Engineer: The target is Craniofacial development protein 2-like from Silurus, possibly a single domain: MTGKGREIADMMERRKVDMLCVQEIKWKGSKARNIGGGFKLFYYGVDEKRNGIGVILKEEYSKRVVEVKRVSDRVIIMKLEIGGMMINVMSDYAPQVGCEMEQKVRFWSKLDEVVDGIPTNERLVIGTDFNGHVGEGN

The starting binder is a nanobody, numbered sequentially along its chain: EVQLVESGGGLVQPGGSLRLSCTASGMDFDDYTMGWYRQAPGNQRELAATITSGGYTYYADSVKGRFTISRDKNTVYLQMNSLKPEDTAVYYCHLLDLDDIFPSSNYWGQGTQVTVSS

Here is the predicted structure of the unmutated complex.
């Protein structure tokens, strides 16, 4: 992981990015990792064959995390306090176009449930890797 | 190794008060977010209140203004005022471990029953 993590951290420093949703990492486990530059990866992966999901934060924001939920193998959500505002950061990885319809329905149903459960006075930021078709079949 | 021990639950009349406490042991918890979750019969476990290591407090809308979370070193407290029958649940102490966000690595107490009934 060392090379790719450092490249991401270097980019985040140059671009002054505080938070990044990631979905293209094939690591097993859920251990948080320092990736350099004062950034920390919070990640979940079922195995080394499938893409996992995660969020990269500046380390100073880790003290502001209020709640973390792993909703499924494809959806993680973090609730953070920043400047008196509650921000919900969701990283998700939609099923591929070739996946069975049941898998797609289950994913979108769970996602709707999560979104509906977020208080209307809180903000939601979604980082999605849409490998399926968006705009077809609704 | 890490243990969370809750106390303070019980039976109380509507409008009454209870104070829950949870003592964490097995490591230094100054840098961790701690909180209280609750689970009513037939419902999913839900967050009631959280306090971060920096002292920021968060409350579910259903308890805002009635519950107060606080911490003193490795002990977290939940002062519950103006209790309603809807607050009846098992209350769980929780310690958020950001070094491993997989659910089995988060630390939970065994729970303490709160019953609000006339």
């Amino acid at each position: 992981m060392t090379g790719k993590g450092r490249e991401i951290a270097d980019m985040m420093e140059r671009r002054k990015v505080d938070m990044l949703c990631v979905q293209e990492i094939k690591w097993k486990g859920s251990k948080a990792r320092n990736i350099g530059g004062g950034f920390k990866l919070f990640y979940y992966g079922v195995d080394e064959k499938r893409n996992g999901i995660g969020v990269i934060l500046k380390e100073e924001y880790s003290k502001r995390v209020v709640e973390v939920k792993r909703v499924s193998d494809r959806v993680i959500i973090m609730k953070l306090e920043i400047g008196g505002m509650m921000i919900n950061v969701m990283s998700d990885y939609a099923p591929q176009v070739g996946c069975e319809m049941e898998q797609k329905v289950r994913f979108w149903s769970k996602l709707d449930e999560v979104v509906d459960g977020i208080p209307t006075n809180e903000r939601l930021v979604i980082g999605t890797d849409f490998n399926g078709h968006v705009g077809e079949g609704n | 190794e890490v243990q969370l021990v809750e106390s303070g639950g019980g039976l109380v009349q509507p409008g009454g008060s209870l104070r829950l406490s949870c003592t964490a042991s097995g490591m230094d918890f100054d840098d961790y977010t701690m909180g209280w979750y609750r689970q009513a019969p037939g419902n999913q476990r839900e967050l009631a209140a959280t306090i971060t290591s920096g002292g920021y407090t968060y409350y579910a809308d259903s308890v805002k203004g009635r519950f107060t979370i606080s911490r003193d070193k490795n002990t977290v407290y939940l002062q519950m005022n103006s209790l309603k029958p809807e607050d009846t649940a098992v209350y769980y102490c929780h310690l958020l471990d950001l070094d491993d966000i997989f659910p089995s690595s988060n630390y939970w107490g065994q729970g303490t029953q709160v019953t609000v009934s006339s």

Where does it sit?

Analyst: Across target strands carrying Ser30 to Arg33, Lys40, Phe42, Val66 to Arg70 and Glu81, beside a short helix at Ser62 to Arg64. CDR2 covers target Val66, while CDR3 reaches Phe42. All structures and binding effects here are computed, not measured. The reference is the best design so far, initially this one.

Engineer: What is the net effect of Thr50Ser, Ser53Asn, Tyr56Phe and Leu96Arg?

Analyst: A large predicted loss, with no reliable pose. Binder Thr50 and Tyr56 rest on target Val66, and Leu96 on Val68. Trimming the former pair and putting charge against a valine may disrupt that nonpolar contact.

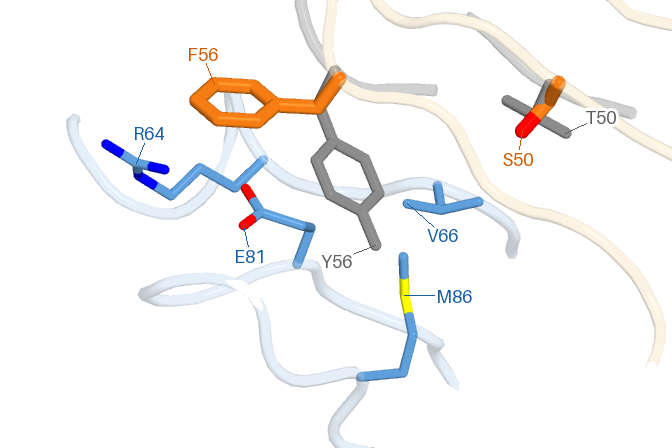
Tyr56Phe and Thr50Ser near target Val66, Glu81 and Met86, with old side chains gray, new ones orange and target residues blue. In every panel, a dashed line is a polar contact in that particular model; the text follows the consensus of the predictions, so the two can differ.

Engineer: Do Ser53Arg and Asp100Pro improve binding, or are they a liability?

Analyst: A severe predicted liability, with no dependable pose. Arginine brings positive charge near target Lys63, which serine only grazes. Proline cannot reproduce Asp100's side-chain chemistry, and that residue hydrogen-bonds to target Ser30. Either could matter.

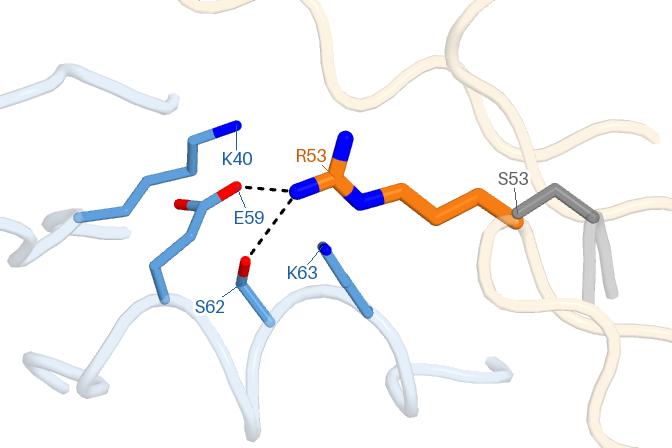
Ser53Arg near target Lys40, Ser62 and Lys63.

Engineer: Up, down or flat for Thr50Lys, Tyr56Glu, Leu98Trp and Asp100Ser?

Analyst: Sharply down in the prediction, with no settled placement. Two residues covering target Val66 become charged, and tryptophan may crowd Leu98's spot against target Phe42, Ser62 and Val65.

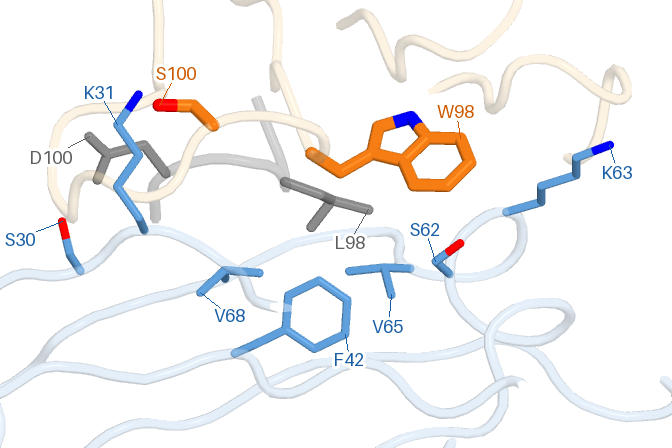
Leu98Trp and Asp100Ser laid onto the reference pose, near target Ser30, Phe42 and Val65.

Engineer: Will the design with Ser53Gln and Leu98His bind worse?

Analyst: No, about equally, as modelled. Gln53 still just brushes target Lys63. His98 trades leucine's packing for a backbone hydrogen bond to target Ser62 and contact with Lys63, perhaps offsetting lost bonds to target Ala32, Val65 and Glu67. The reference stays.

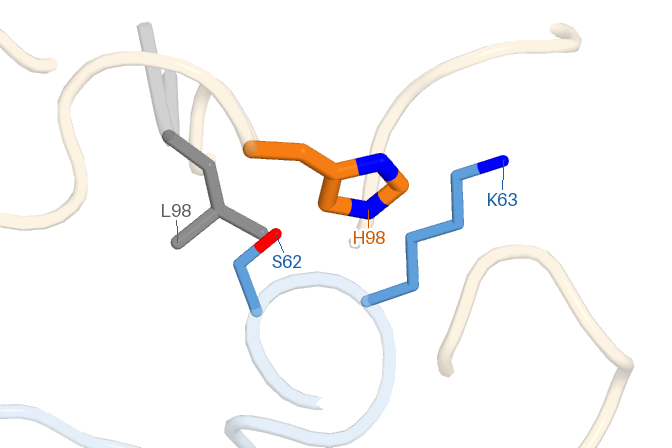
Leu98His near target Ser62 and Lys63, with the old binder laid onto the new pose.

Engineer: Gain, loss or no change from Thr33Leu, Tyr56Met, Tyr58Phe and Leu96Tyr?

Analyst: A heavy predicted loss, leaving the pose uncertain. Binder Thr33 hydrogen-bonds to the target's Val65 backbone, and Tyr58 to Glu122. Both replacements lack the hydroxyl, a plausible cost, though the other edits may contribute.

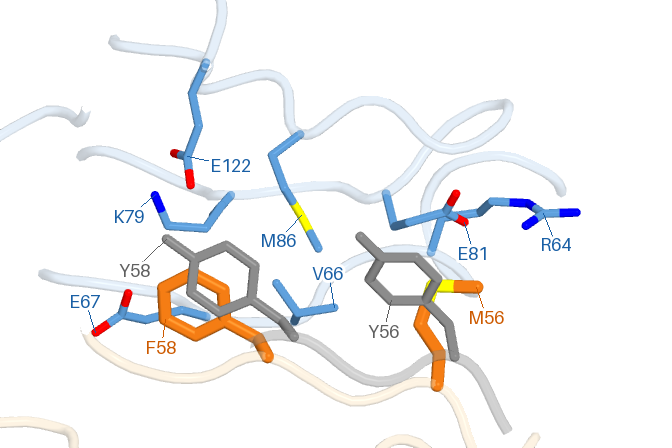
Tyr58Phe and Tyr56Met near target Val66, Met86 and Glu122.

Engineer: How would binding shift with Leu96Met, Asp99Asn, Asp100Glu and Pro103Ile?

Analyst: It is predicted to weaken. Neutral Asn99 reduces the salt bridge with target Lys40 to a hydrogen bond, and Glu100 lets go of target Ser30. Met96 moves from target Val68 to Val65 and Glu67, and Ile103 from Arg70 to Ser30. Binder Tyr37 also loses its bond to target Glu67.

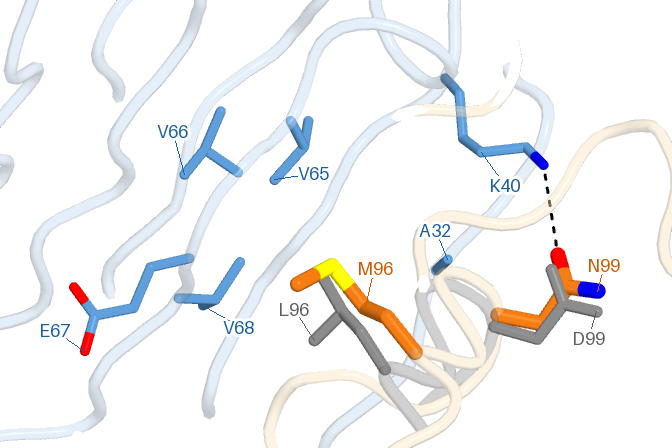
Asp99Asn and Leu96Met near target Lys40, Val65 and Glu67.

Engineer: What is the net effect of Thr33Arg, Tyr56Asn, Tyr58Leu and Asp100Arg?

Analyst: A predicted net loss, in a shifted pose. Arg33 bonds to the target backbone at Lys63 and Val65, but Arg100 only skims Ser30 and Lys31. The smaller replacements for the tyrosines give up target Val66, Met86 and Glu122, which probably outweighs the new contacts.

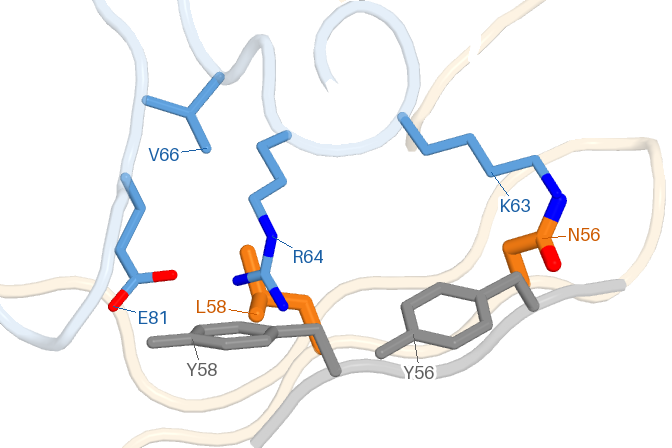
Tyr58Leu and Tyr56Asn near target Lys63, Val66 and Glu81, with the old binder laid onto the new pose.

Engineer: Are Thr33Phe and Leu98Val an improvement or a liability?

Analyst: A major predicted liability, without a credible pose. Phenylalanine's ring cannot hydrogen-bond to the target's Val65 backbone, and the shorter valine may not reach target Phe42.

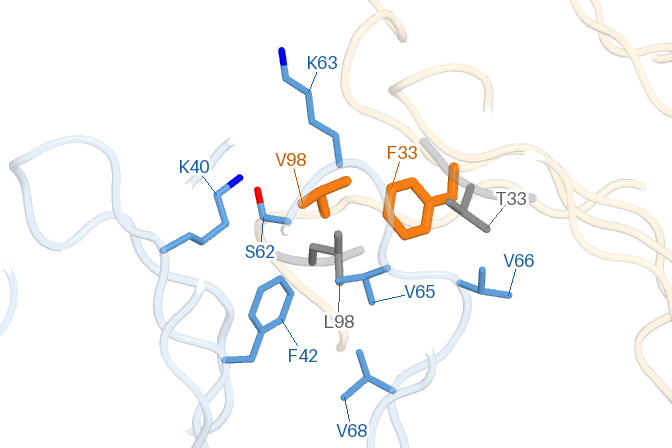
Leu98Val and Thr33Phe near target Phe42, Val65 and Val66.

Engineer: Up, down or flat with Tyr58Glu and Pro103Val?

Analyst: Far down, as computed, and the placement is unresolved. Glutamate removes a ring lying on target Val66, Lys79 and Met86, and could repel Glu122. Valine also loosens CDR3 where proline meets target Arg70.

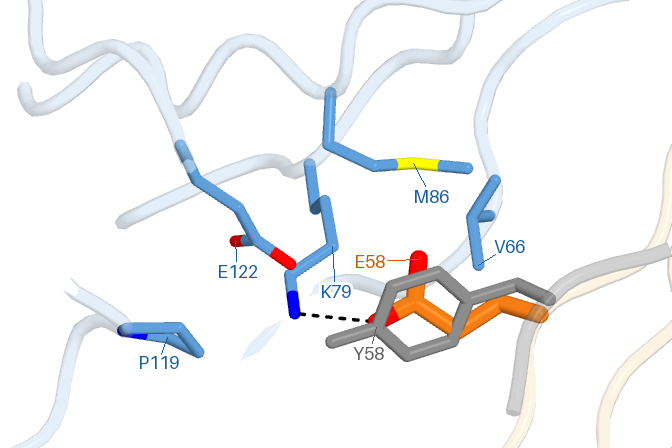
Tyr58Glu near target Val66, Lys79 and Glu122.

Engineer: Will Tyr58Leu, Leu98Met, Ile101Thr and Phe102Val make it bind worse?

Analyst: Yes, much worse in the model, with no trustworthy pose. Binder Tyr58 loses its ring and hydroxyl, while CDR3 changes where it covers target Phe42, Tyr44, Val68 and Arg70. No single edit can be blamed.

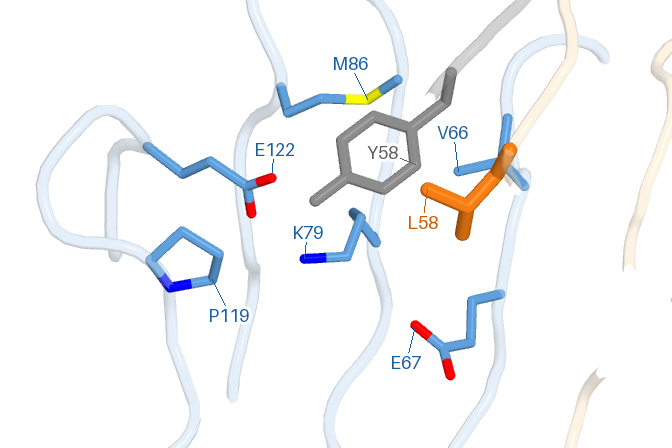
Tyr58Leu near target Val66, Met86 and Glu122.

Engineer: Gain, loss or no change from Thr33Ser, Ser53Pro, Leu96Phe and Asp99Asn?

Analyst: A large predicted loss, with no clear pose. Asn99 lacks the charge that pairs with target Lys40, phenylalanine adds bulk against target Val68, and proline may distort CDR2. Serine's hydroxyl at binder position 33 is not enough to preserve the fit.

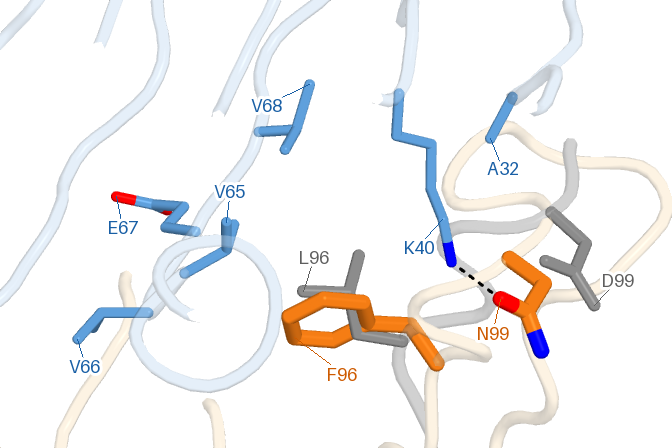
Asp99Asn and Leu96Phe near target Lys40 and Val68.

Engineer: How would binding shift with Tyr32Phe, Thr57Val, Phe102Gly and Ser105Gly?

Analyst: It is predicted to strengthen, so this becomes the reference. Gly102 exchanges the ring's packing on target Ser30, Tyr44 and Arg70 for a backbone-to-backbone hydrogen bond with Ser30. Val57 grazes target Glu81, while Phe32 and Gly105 make no lasting contact. Binder Asp31 gains salt bridges to target Lys40 and Lys63, although Tyr56 and Tyr58 shed some packing. The glycines may let CDR3 settle differently, but no edit is isolated.

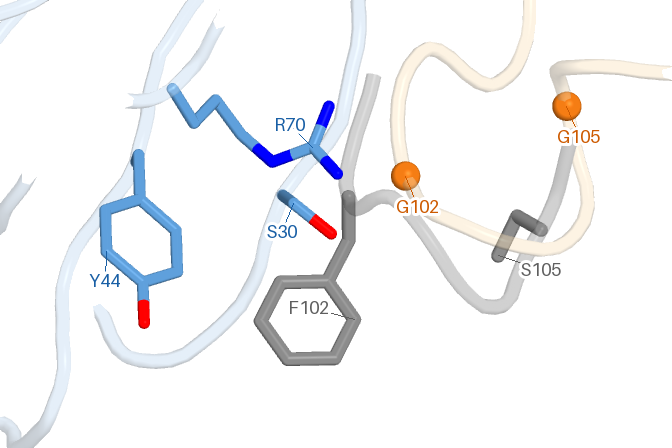
Phe102Gly and Ser105Gly near target Ser30, Tyr44 and Arg70.

Engineer: What is the net effect of adding Ile101Val and Asn106Asp?

Analyst: A predicted net gain, and both carry forward into the new reference. Ile101's contacts with target Lys31, Phe42, Val68 and Arg70 disappear, and neither new residue steadily touches the target, so their contacts don't explain the gain. The pose shifts: binder Asp31 swaps target Lys63 for Ser62, Thr52 meets Val66, and Leu47 meets Glu67.

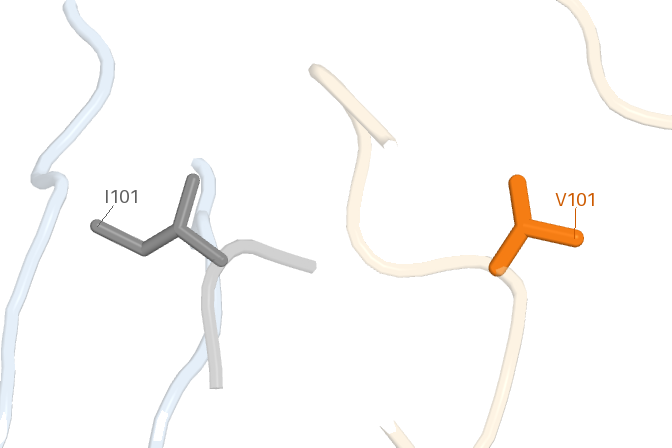
Ile101Val with the old binder laid onto the new pose, and no target residue close enough to draw.

Engineer: Do Thr33Val, Thr50Phe, Thr52Ala and Tyr56Phe help, or are they a liability?

Analyst: A serious predicted liability, with no convincing pose. Every edit removes a hydroxyl, including those of Thr33 and Thr52, which bond to the target backbone at Val65 and Lys63. Phe50 may also crowd target Val66.

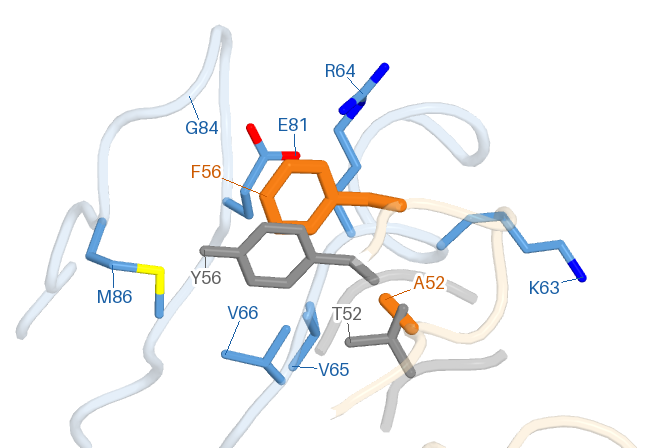
Tyr56Phe and Thr52Ala near target Lys63, Val65 and Val66.

Engineer: Up, down or flat for Ser53Tyr and Gly102His?

Analyst: Steeply down, by prediction. Tyr53 lies against target Lys63, which serine only brushes, but His102 loses glycine's backbone bond to target Lys31. Binder Asp31 releases target Lys40 and Ser62, and Asp100 its salt bridge to Lys31. The added bulk may displace these polar pairs.

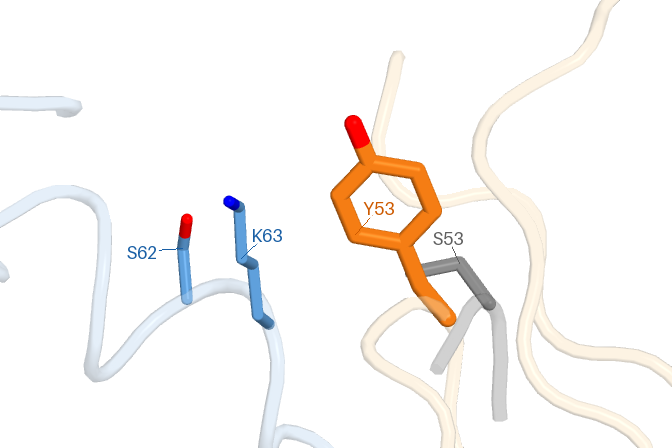
Ser53Tyr near target Ser62 and Lys63.

Engineer: Will the design with Thr52Ile and Leu98Met bind worse?

Analyst: Yes, it is expected to bind worse. Ile52 keeps target Val66 but loses the hydrogen bond to Lys63's backbone, as does binder Gly54. Met98 retains target Lys40, Phe42 and Val65 but leaves Ser62, and binder Asp31 loses both partners. Asp100's new packing on target Ala32 and Arg33 apparently cannot compensate.

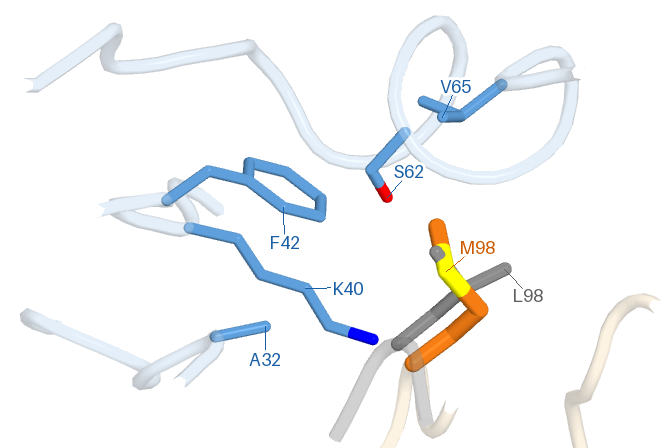
Leu98Met near target Lys40, Phe42 and Val65.

Engineer: Which design comes out best?

Analyst: The one combining Tyr32Phe, Thr57Val, Ile101Val, Phe102Gly, Ser105Gly and Asn106Asp. It has a confident modelled interface and is predicted to bind far better than the start: EVQLVESGGGLVQPGGSLRLSCTASGMDFDDFTMGWYRQAPGNQRELAATITSGGYVYYADSVKGRFTISRDKNTVYLQMNSLKPEDTAVYYCHLLDLDDVGPSGDYWGQGTQVTVSS

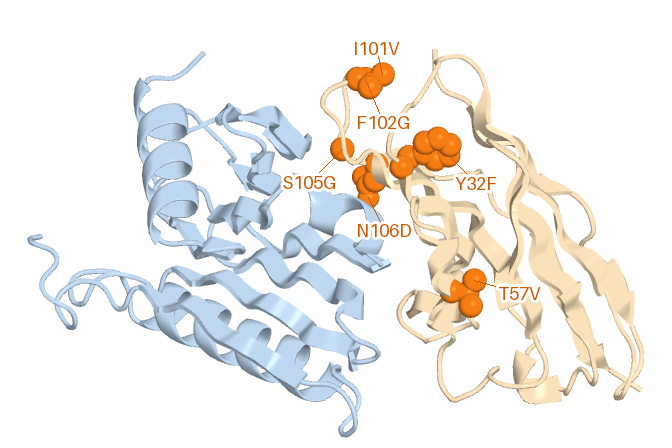
The final complex, with the target pale blue, the binder pale orange and side chains differing from the start as orange spheres.

Engineer: What does this target want from a binder?

Analyst: The predictions favor covering its nonpolar strand surface and hydrogen-bonding to its exposed backbone. Binder Thr50, Tyr56 and Tyr58 cover target Val66, the tyrosines also reach Met86, and Tyr58 bonds to Glu122. Binder Leu96 and Leu98 suit target Val68 and Phe42, though histidine at 98 is tolerated in one design. Binder Thr33 and Thr52 offer small polar side chains to the backbone at target Val65 and Lys63, and framework Tyr37 bonds to Glu67.

They also favor binder Asp31 and Asp99 facing target Lys40, Asp100 facing Lys31, and glycines at 102 and 105, whose backbones meet target Lys31 and Ser30. They disfavor designs that replace the CDR2 tyrosines, strip those threonine hydroxyls, neutralize Asp99 or put charge on the nonpolar patch. Since the edits always come in groups, each preference remains an inference.